# A minibinder against endoribonuclease YbeY

The starting design was a 73-residue helical minibinder set against endoribonuclease YbeY from Anaerolineaceae. All structures and binding effects described here were computed, and experiments might show otherwise.

Target sequence: MIEIMIPSTFKTKMHEKLFKNRAISAYHYLDLDKNVVTVKICADDEMRSLNKTYRGIDQSTDVLSFNLDFTEPQSDKSYLGDIVISLPTAQIQADEHHQPLENEMIYLLIHGLLHLMGYDHQTVDQEQEMAALQEKIFNQVIEKEHE

Starting binder sequence: MTKEEMEKIGEEAMDELLKRPMTEFTRLRVKRHFEDLKKALKDPEVSDAEKKAYFDEFMKMLEQVARPPKVIN

The two are predicted to dock like this:
């Protein structure tokens, strides 16, 4: 199950249904159906606070993944983790990349999902492998929306 | 172990856990699971064996949640 929380103040600033449908597509592409993932869209002040608390960096960023991996009582699913995305930072990056916000948002979500699955980008080889997979899933997800 | 002892142990573990930084979602899920456990412990239709199994599953979850999360950018 993938749960998506979008604050009411952001529902007019992004295409909520498109993001949710794309998130579900990415989640299924990655075969995560036995895992619980929670996604929250937030402002930069919340992201800055999280980044300071958990990484010691007093700055906002675009996405954070919280790998939790716990078993819930009375459940057949594992709680994999949380993904938090800053909408204002995503908008800045979308503009810099000359892409629609909705494309940037799903690109960041796929990045977060790959981190929760244990992918990393600390070496050049890991970075290339993760980037290639992220790009592949991204293209699959946005192509389905045109069909 | 009695249901009163299980509830007291669970309450103490929750109090210690909730002092730690955690995401809003994890906090809410853990609180909900403890409320559900307390309801099960008071339910006369739940066997003592089932209550103990549920308590053990809950305490295992708390142990896992108490570990610092891996936070990645």
């Amino acid at each position: 199950m993938i749960e998506i929380m979008i604050p009411s103040t952001f529902k007019t600033k992004m295409h909520e249904k498109l993001f949710k449908n794309r998130a579900i597509s990415a989640y299924h592409y990655l075969d995560l159906d036995k895992n619980v993932v929670t996604v929250k869209i937030c402002a930069d002040d919340e992201m800055r606070s999280l980044n300071k608390t958990y990484r010691g960096i007093d700055q906002s960023t675009d996405v954070l993944s919280f790998n939790l991996d716990f078993t819930e009582p009375q459940s057949d699913k594992s709680y994999l983790g949380d993904i938090v995305i800053s909408l204002p930072t995503a908008q800045i990056q979308a503009d810099e990349h000359h892409q629609p916000l909705e494309n940037e948002m799903i690109y960041l979500l796929i990045h977060g999902l790959l981190h929760l699955m244990g992918y990393d980008h600390q070496t050049v080889d890991q970075e290339q492998e993760m980037a290639a997979l992220q790009e592949k899933i991204f293209n699959q997800v946005i192509e389905k929306e045109h069909e | 172990m009695t249901k009163e002892e299980m509830e007291k142990i669970g309450e103490e573990a929750m109090d210690e856990l909730l002092k730690r930084p955690m995401t809003e979602f994890t906090r809410l899920r853990v609180k909900r699971h403890f409320e559900d456990l307390k309801k099960a412990l008071k339910d006369p239709e739940v066997s003592d064996a089932e209550k103990k199994a549920y308590f053990d599953e809950f305490m295992k979850m708390l142990e896992q949640v108490a570990r610092p999360p891996k936070v990645i950018n």

The binder's second helix lay against the target's strands, and its third covered the target loop from Phe70 to Gln74. Its tail paired, backbone to backbone, with target Ser65 and Asn67, ending beside target His111, His115 and His121. Every mutation below was made in the binder.

## 1. R29Q/M61K/P69L

Binder Arg29 formed a salt bridge with target Glu72, Met61 rested on target Phe70 and Pro73, and Pro69 on target Tyr54 and Leu68. With these mutations, recognition was predicted to deteriorate sharply. No reliable pose emerged, so lost charge pairing and disturbed nonpolar packing were only possible causes.

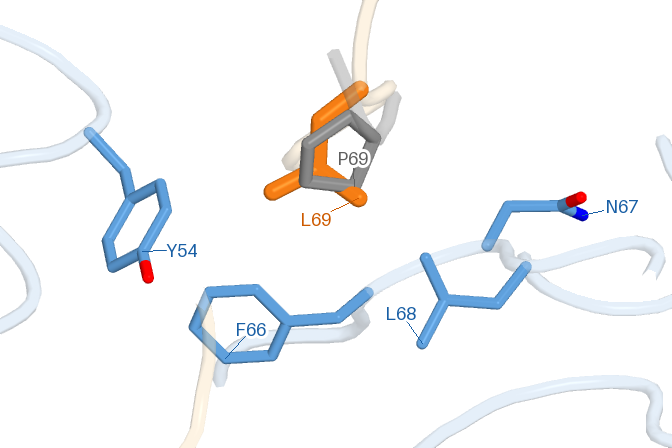
P69L, with the old side chain gray, the new one orange, and target Tyr54, Phe66, Asn67 and Leu68 blue. Throughout, dashed lines are the polar contacts of just the one model drawn; the text follows the consensus of the predictions, so the two can differ.

## 2. V71E

In the tail strand, binder Val71 nestled against target Tyr54, Arg55 and Phe66. As a variant of the starting design, V71E was a far weaker predicted binder. It could not be placed with confidence, perhaps because a carboxylate is costly to bury beside aromatic rings.

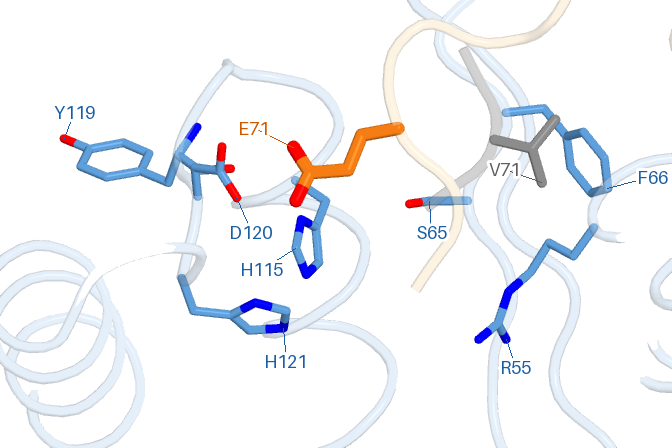
V71E near target Arg55, Ser65, Phe66 and His115.

## 3. T23F

Binder Thr23, in the loop before the second helix, touched target Phe66 and hydrogen-bonded to target Asp82 and, through its backbone, Tyr54. With T23F, predicted binding went down. The ring reached target Leu50 and Val84, but both hydrogen bonds vanished, as did one from binder Asn73 to target Asp62. The added packing apparently could not repay these losses.

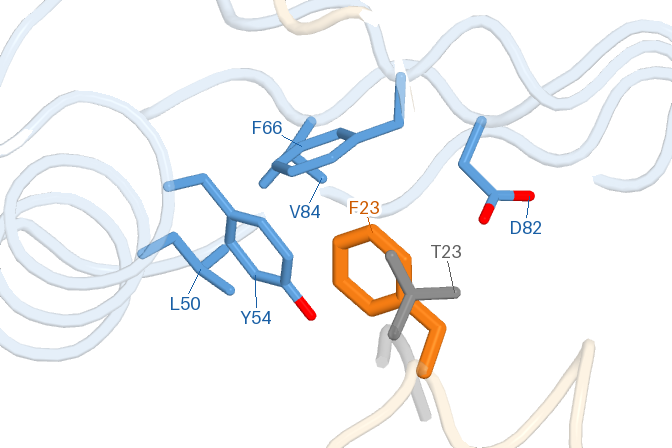
T23F among target Leu50, Tyr54, Phe66, Asp82 and Val84.

## 4. T26M/Q64H/N73T

Binder Thr26 grazed the target, while Gln64 bonded to the backbone of target Thr71. The binder's terminal Asn73 hydrogen-bonded to target Thr61, Asp62, Val63 and the histidines. The combination probably impaired binding severely, according to the model. Met26 gained packing, but His64 lost its hydrogen bond, and Thr73 kept only its backbone bonds to target His111 and His115. The thinner polar network was a plausible cause, though no mutation was isolated.

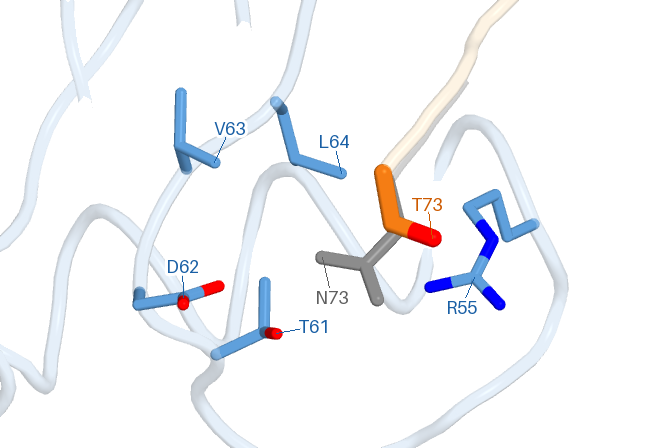
N73T beside target Arg55, Thr61, Asp62 and Val63.

## 5. R29Y

From the second helix, binder Arg29 lay along target Val36 and Tyr79 while pairing with Glu72. In computed binding, the R29Y variant underperformed the starting design. Tyrosine added contact with target Phe70 but offered Glu72 only a hydrogen bond, and binder His33 lost its own bond to that glutamate. The site seemed to prefer a positive partner.

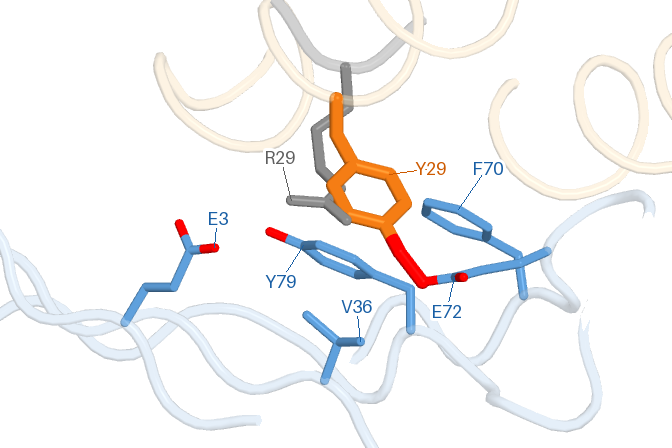
R29Y among target Val36, Phe70, Glu72 and Tyr79.

## 6. H33L/M61L/N73E

Binder His33 bonded to target Glu72, Met61 covered target Phe70 and Pro73, and Asn73 held the tail's polar network. Once all three were changed, modelled recognition deteriorated greatly. Leu61 retained its packing partners, but Leu33 lost the hydrogen bond. Glu73 gained a salt bridge with target Arg55, yet sat near target Asp62 and released Val63 and His121. Repulsion and lost bonds may both have contributed.

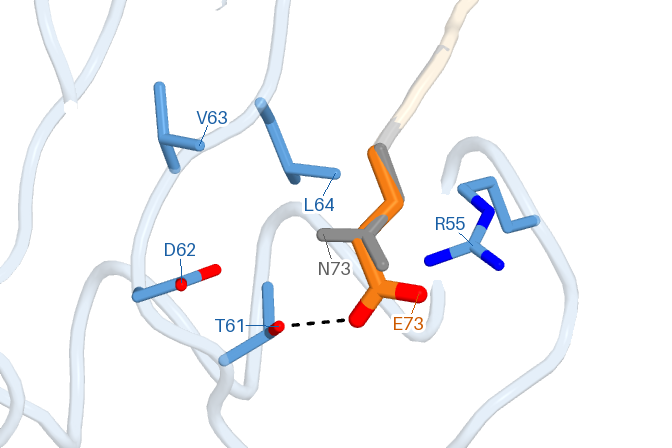
N73E beside target Arg55, Thr61, Asp62 and Val63.

## 7. T26W

Binder Thr26, in the second helix, only brushed target Leu68, Phe70 and Asp82. T26W was expected to be a weaker binder than the starting design. The indole settled against Leu68 and Phe70, so the contacts did not explain the decline; its bulk may have been awkward to accommodate.

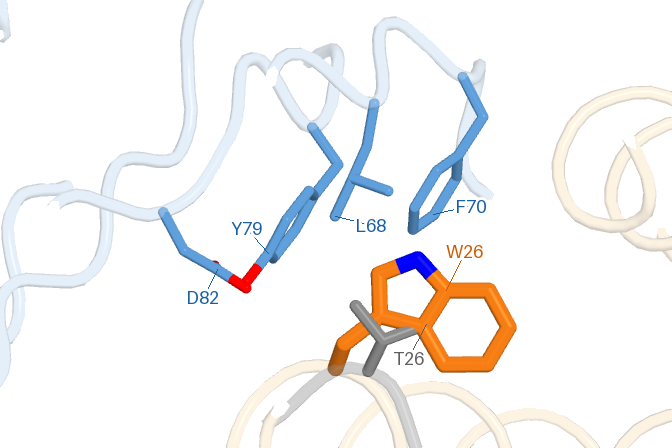
T26W with target Leu68, Phe70, Tyr79 and Asp82.

## 8. F58K/M61S/V65A

Along the binder's third helix, Phe58 skimmed target Pro73, Met61 met Pro73 and Phe70, and Val65 leaned on Phe70. Predicted binding fell steeply with these mutations. No dependable pose was found. Shrinking this nonpolar face and adding a charge presumably left the target loop poorly matched.

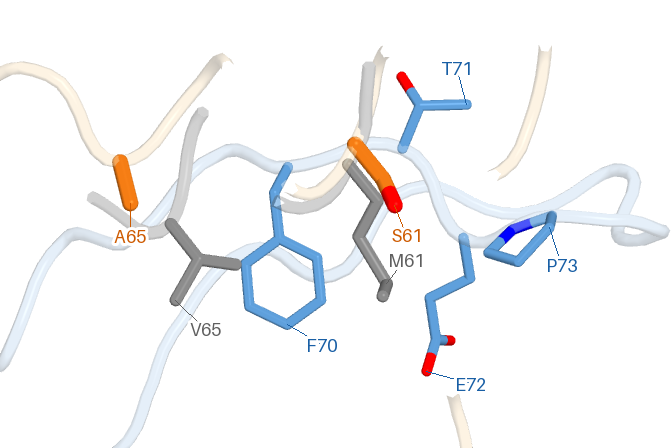
M61S and V65A, laid onto the earlier design's pose, beside target Phe70 through Pro73.

## 9. Y54R

The binder's own Tyr54, in the third helix, rested on target Pro73 and Gln74. By prediction, Y54R probably impaired binding. Arginine kept only Gln74, and binder His33 stopped packing against target Glu72. A flexible, charged chain may have suited this spot less than a ring.

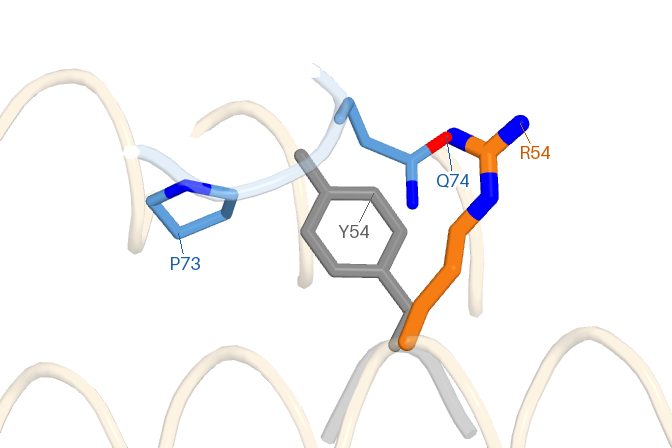
Binder Y54R beside target Pro73 and Gln74.

## 10. E24F

At the start of the second helix, binder Glu24 formed a salt bridge with target Lys40. The E24F variant's predicted binding far outperformed that of the starting design, making it the best design so far. Phe24 lay on target Met5 and Lys40, binder Phe25 reached target Glu3 and Ile4, and binder Pro21 gained a backbone bond to target Tyr54. The benefit may have come from reseating this helix end on the target's strands.

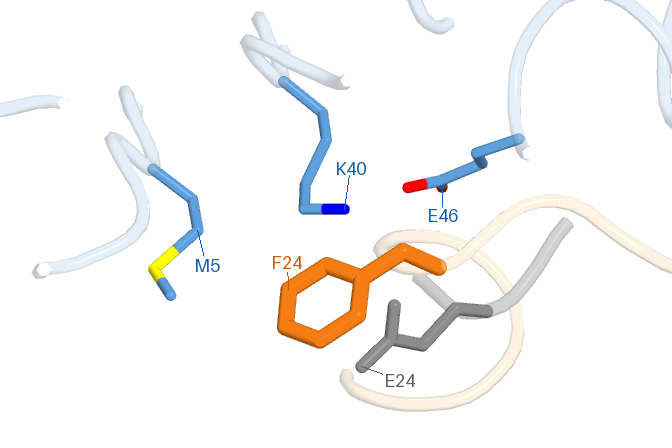
E24F with target Met5, Lys40 and Glu46.

## 11. M22Y

Binder Met22, a loop residue, bonded to target Tyr54 through its backbone. When M22Y was added to E24F, recognition was predicted to worsen greatly. That bond survived, while binder Met61 lost contact with target Glu72 and binder Pro69 with target Phe66. These changes elsewhere did not readily explain so large a decline.

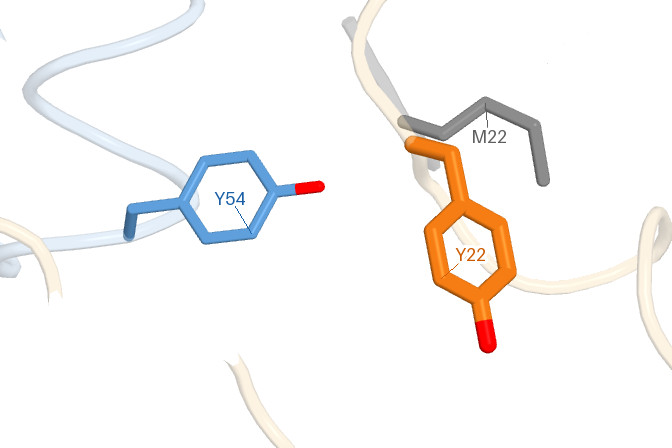
M22Y beside target Tyr54.

## 12. F24E/F25P/Y54H

Binder Phe24 touched target Met5 and Lys40, Phe25 spread across the target's strands, and binder Tyr54 met target Pro73 and Gln74. This variant was a stronger predicted binder than E24F and became the best design so far. The restored Glu24 regained its salt bridge while touching Met5. Pro25 sat on target Met5, Thr38, Lys40 and Asp82, and His54 kept only Gln74. Proline often suits a helix's first turn and may have steadied it, but no mutation could be credited alone.

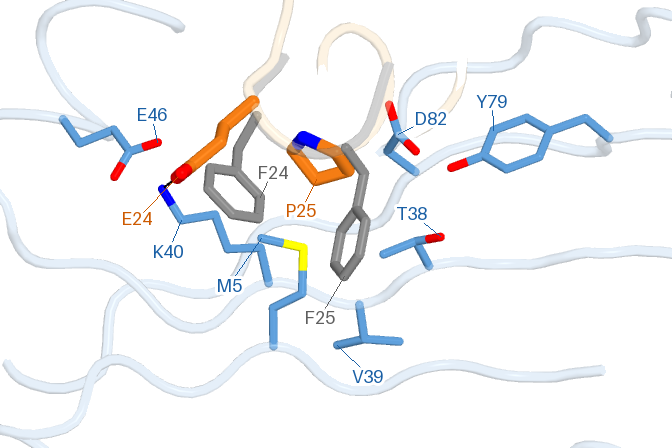
F25P and F24E with target Met5, Thr38, Lys40, Glu46 and Asp82.

## 13. V65T

Late in the third helix, binder Val65 pressed against target Phe70. With V65T, predicted binding stayed about level, and the mutation was not kept. Threonine hardly reached the ring, but binder Gln64 gained a hydrogen bond to target Thr71, possibly in compensation.

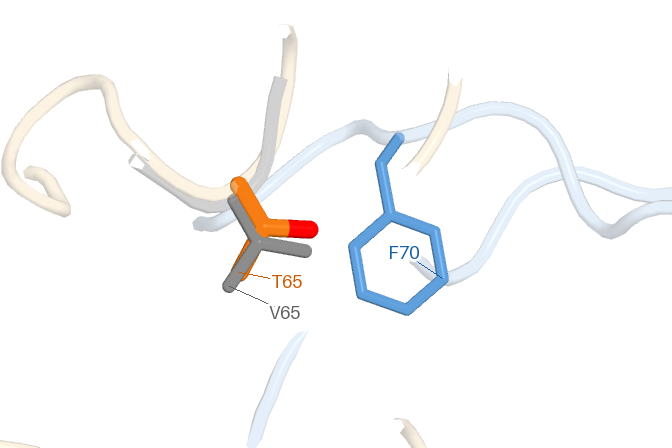
V65T beside target Phe70.

## 14. P69F

Just before the tail strand, binder Pro69 contacted target Tyr54, Phe66 and Leu68. P69F probably made little difference to binding, as modelled, and was left out. Phenylalanine met the same partners, and binder Asn73 regained its bond to target Asp62. This patch appeared to accept either nonpolar ring.

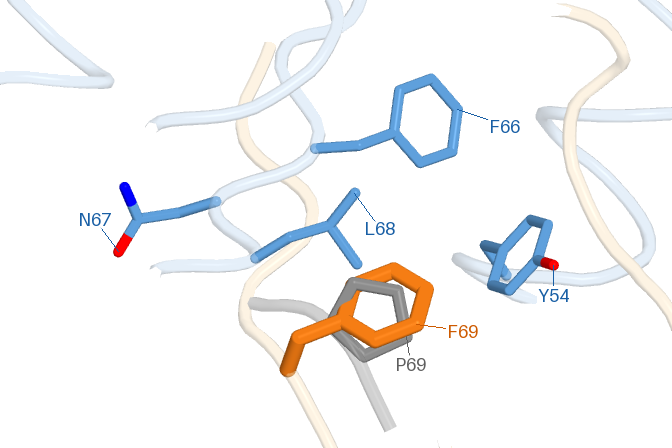
P69F among target Tyr54, Phe66, Asn67 and Leu68.

## 15. E24D

Binder Glu24 touched target Met5 and paired with Lys40, close to the like charge of target Glu46. The E24D variant's computed binding roughly paralleled that of the best design so far, so glutamate stayed. Aspartate lost Met5 but preserved the salt bridge, suggesting that this Met5 contact mattered little here.

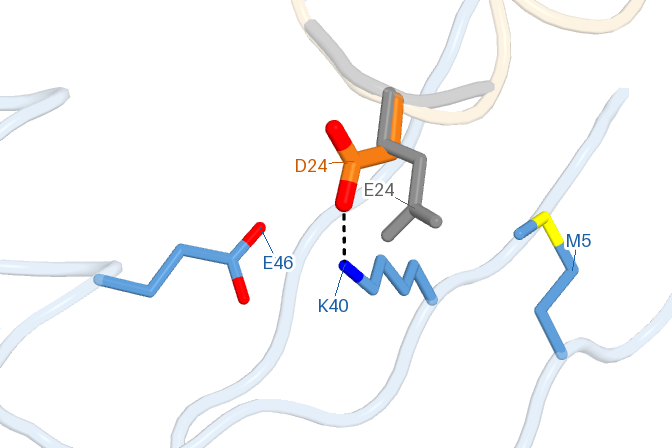
E24D with target Met5, Lys40 and Glu46.

## 16. T26K/K70Q/V71F

Binder Thr26 now touched target Leu68 and bonded to Asp82. Binder Lys70 paired with the backbone of target Asn67, and Val71 fitted against target Tyr54, Arg55 and Phe66. With these mutations, expected recognition deteriorated sharply. Gln70 preserved the pairing, but Lys26 lost the Asp82 bond, Phe71 exchanged valine's packing for a backbone bond to Asn67, and binder Asn73 released target Thr61 and Val63. An oversized ring may have displaced the tail, although its effect was not isolated.

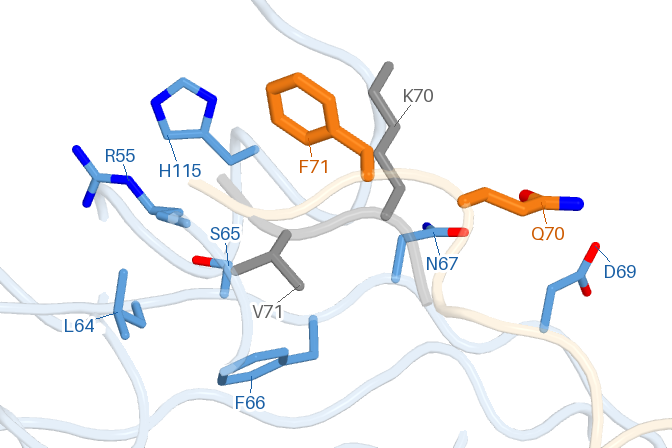
V71F and K70Q near target Arg55, Ser65, Phe66 and Asn67.

## 17. E57G

In the third helix, binder Glu57 lay on target Pro73 and hydrogen-bonded to Gln74. E57G was predicted to bind about as well as the best design so far and was not adopted. Glycine lost the bonds and scarcely reached Pro73, suggesting that these contacts had brought little net benefit.

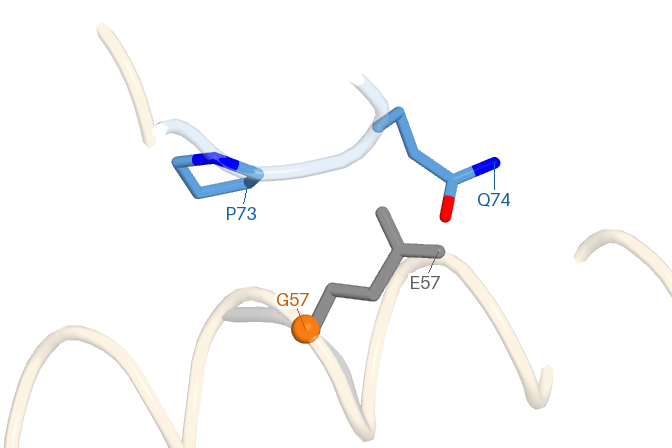
E57G beside target Pro73 and Gln74.

## The final design

Design 12 was the best overall, with far better predicted binding than the start and a confidently modelled interface. Because position 24 had reverted to glutamate, its net mutations were F25P/Y54H.

Final binder sequence: MTKEEMEKIGEEAMDELLKRPMTEPTRLRVKRHFEDLKKALKDPEVSDAEKKAHFDEFMKMLEQVARPPKVIN

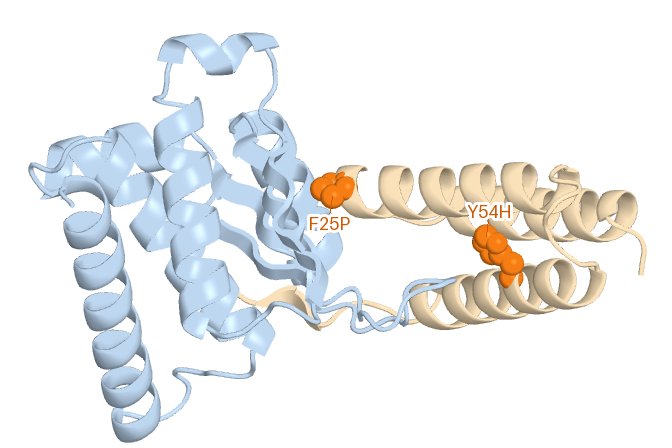
The final complex, with the target pale blue, the binder pale orange, and side chains that differ from the start as orange spheres.

## What the target wants from a binder

On the binder's second helix, the predictions favored nonpolar packing against the target's strands, through either Phe24 with Phe25 or, better, an acidic residue 24 with Pro25, tested only alongside His54. They also favored small hydroxyl-bearing Thr23 and Thr26 near target Asp82, and Arg29 with His33 facing target Glu72.

Elsewhere, they favored a nonpolar residue 61 over target Phe70 and Pro73, compact Val71 in the paired strand, and neutral, hydrogen-bonding Asn73 at the tip. The evidence for binder positions 33, 61 and 73 came only from combined mutations. Positions 57, 65 and 69 each tolerated the single substitution tried.

The predictions argued against aromatic replacements at binder positions 22, 23, 26 and 29, arginine at 54, a negative charge at 71, and stripping the third helix of its nonpolar face.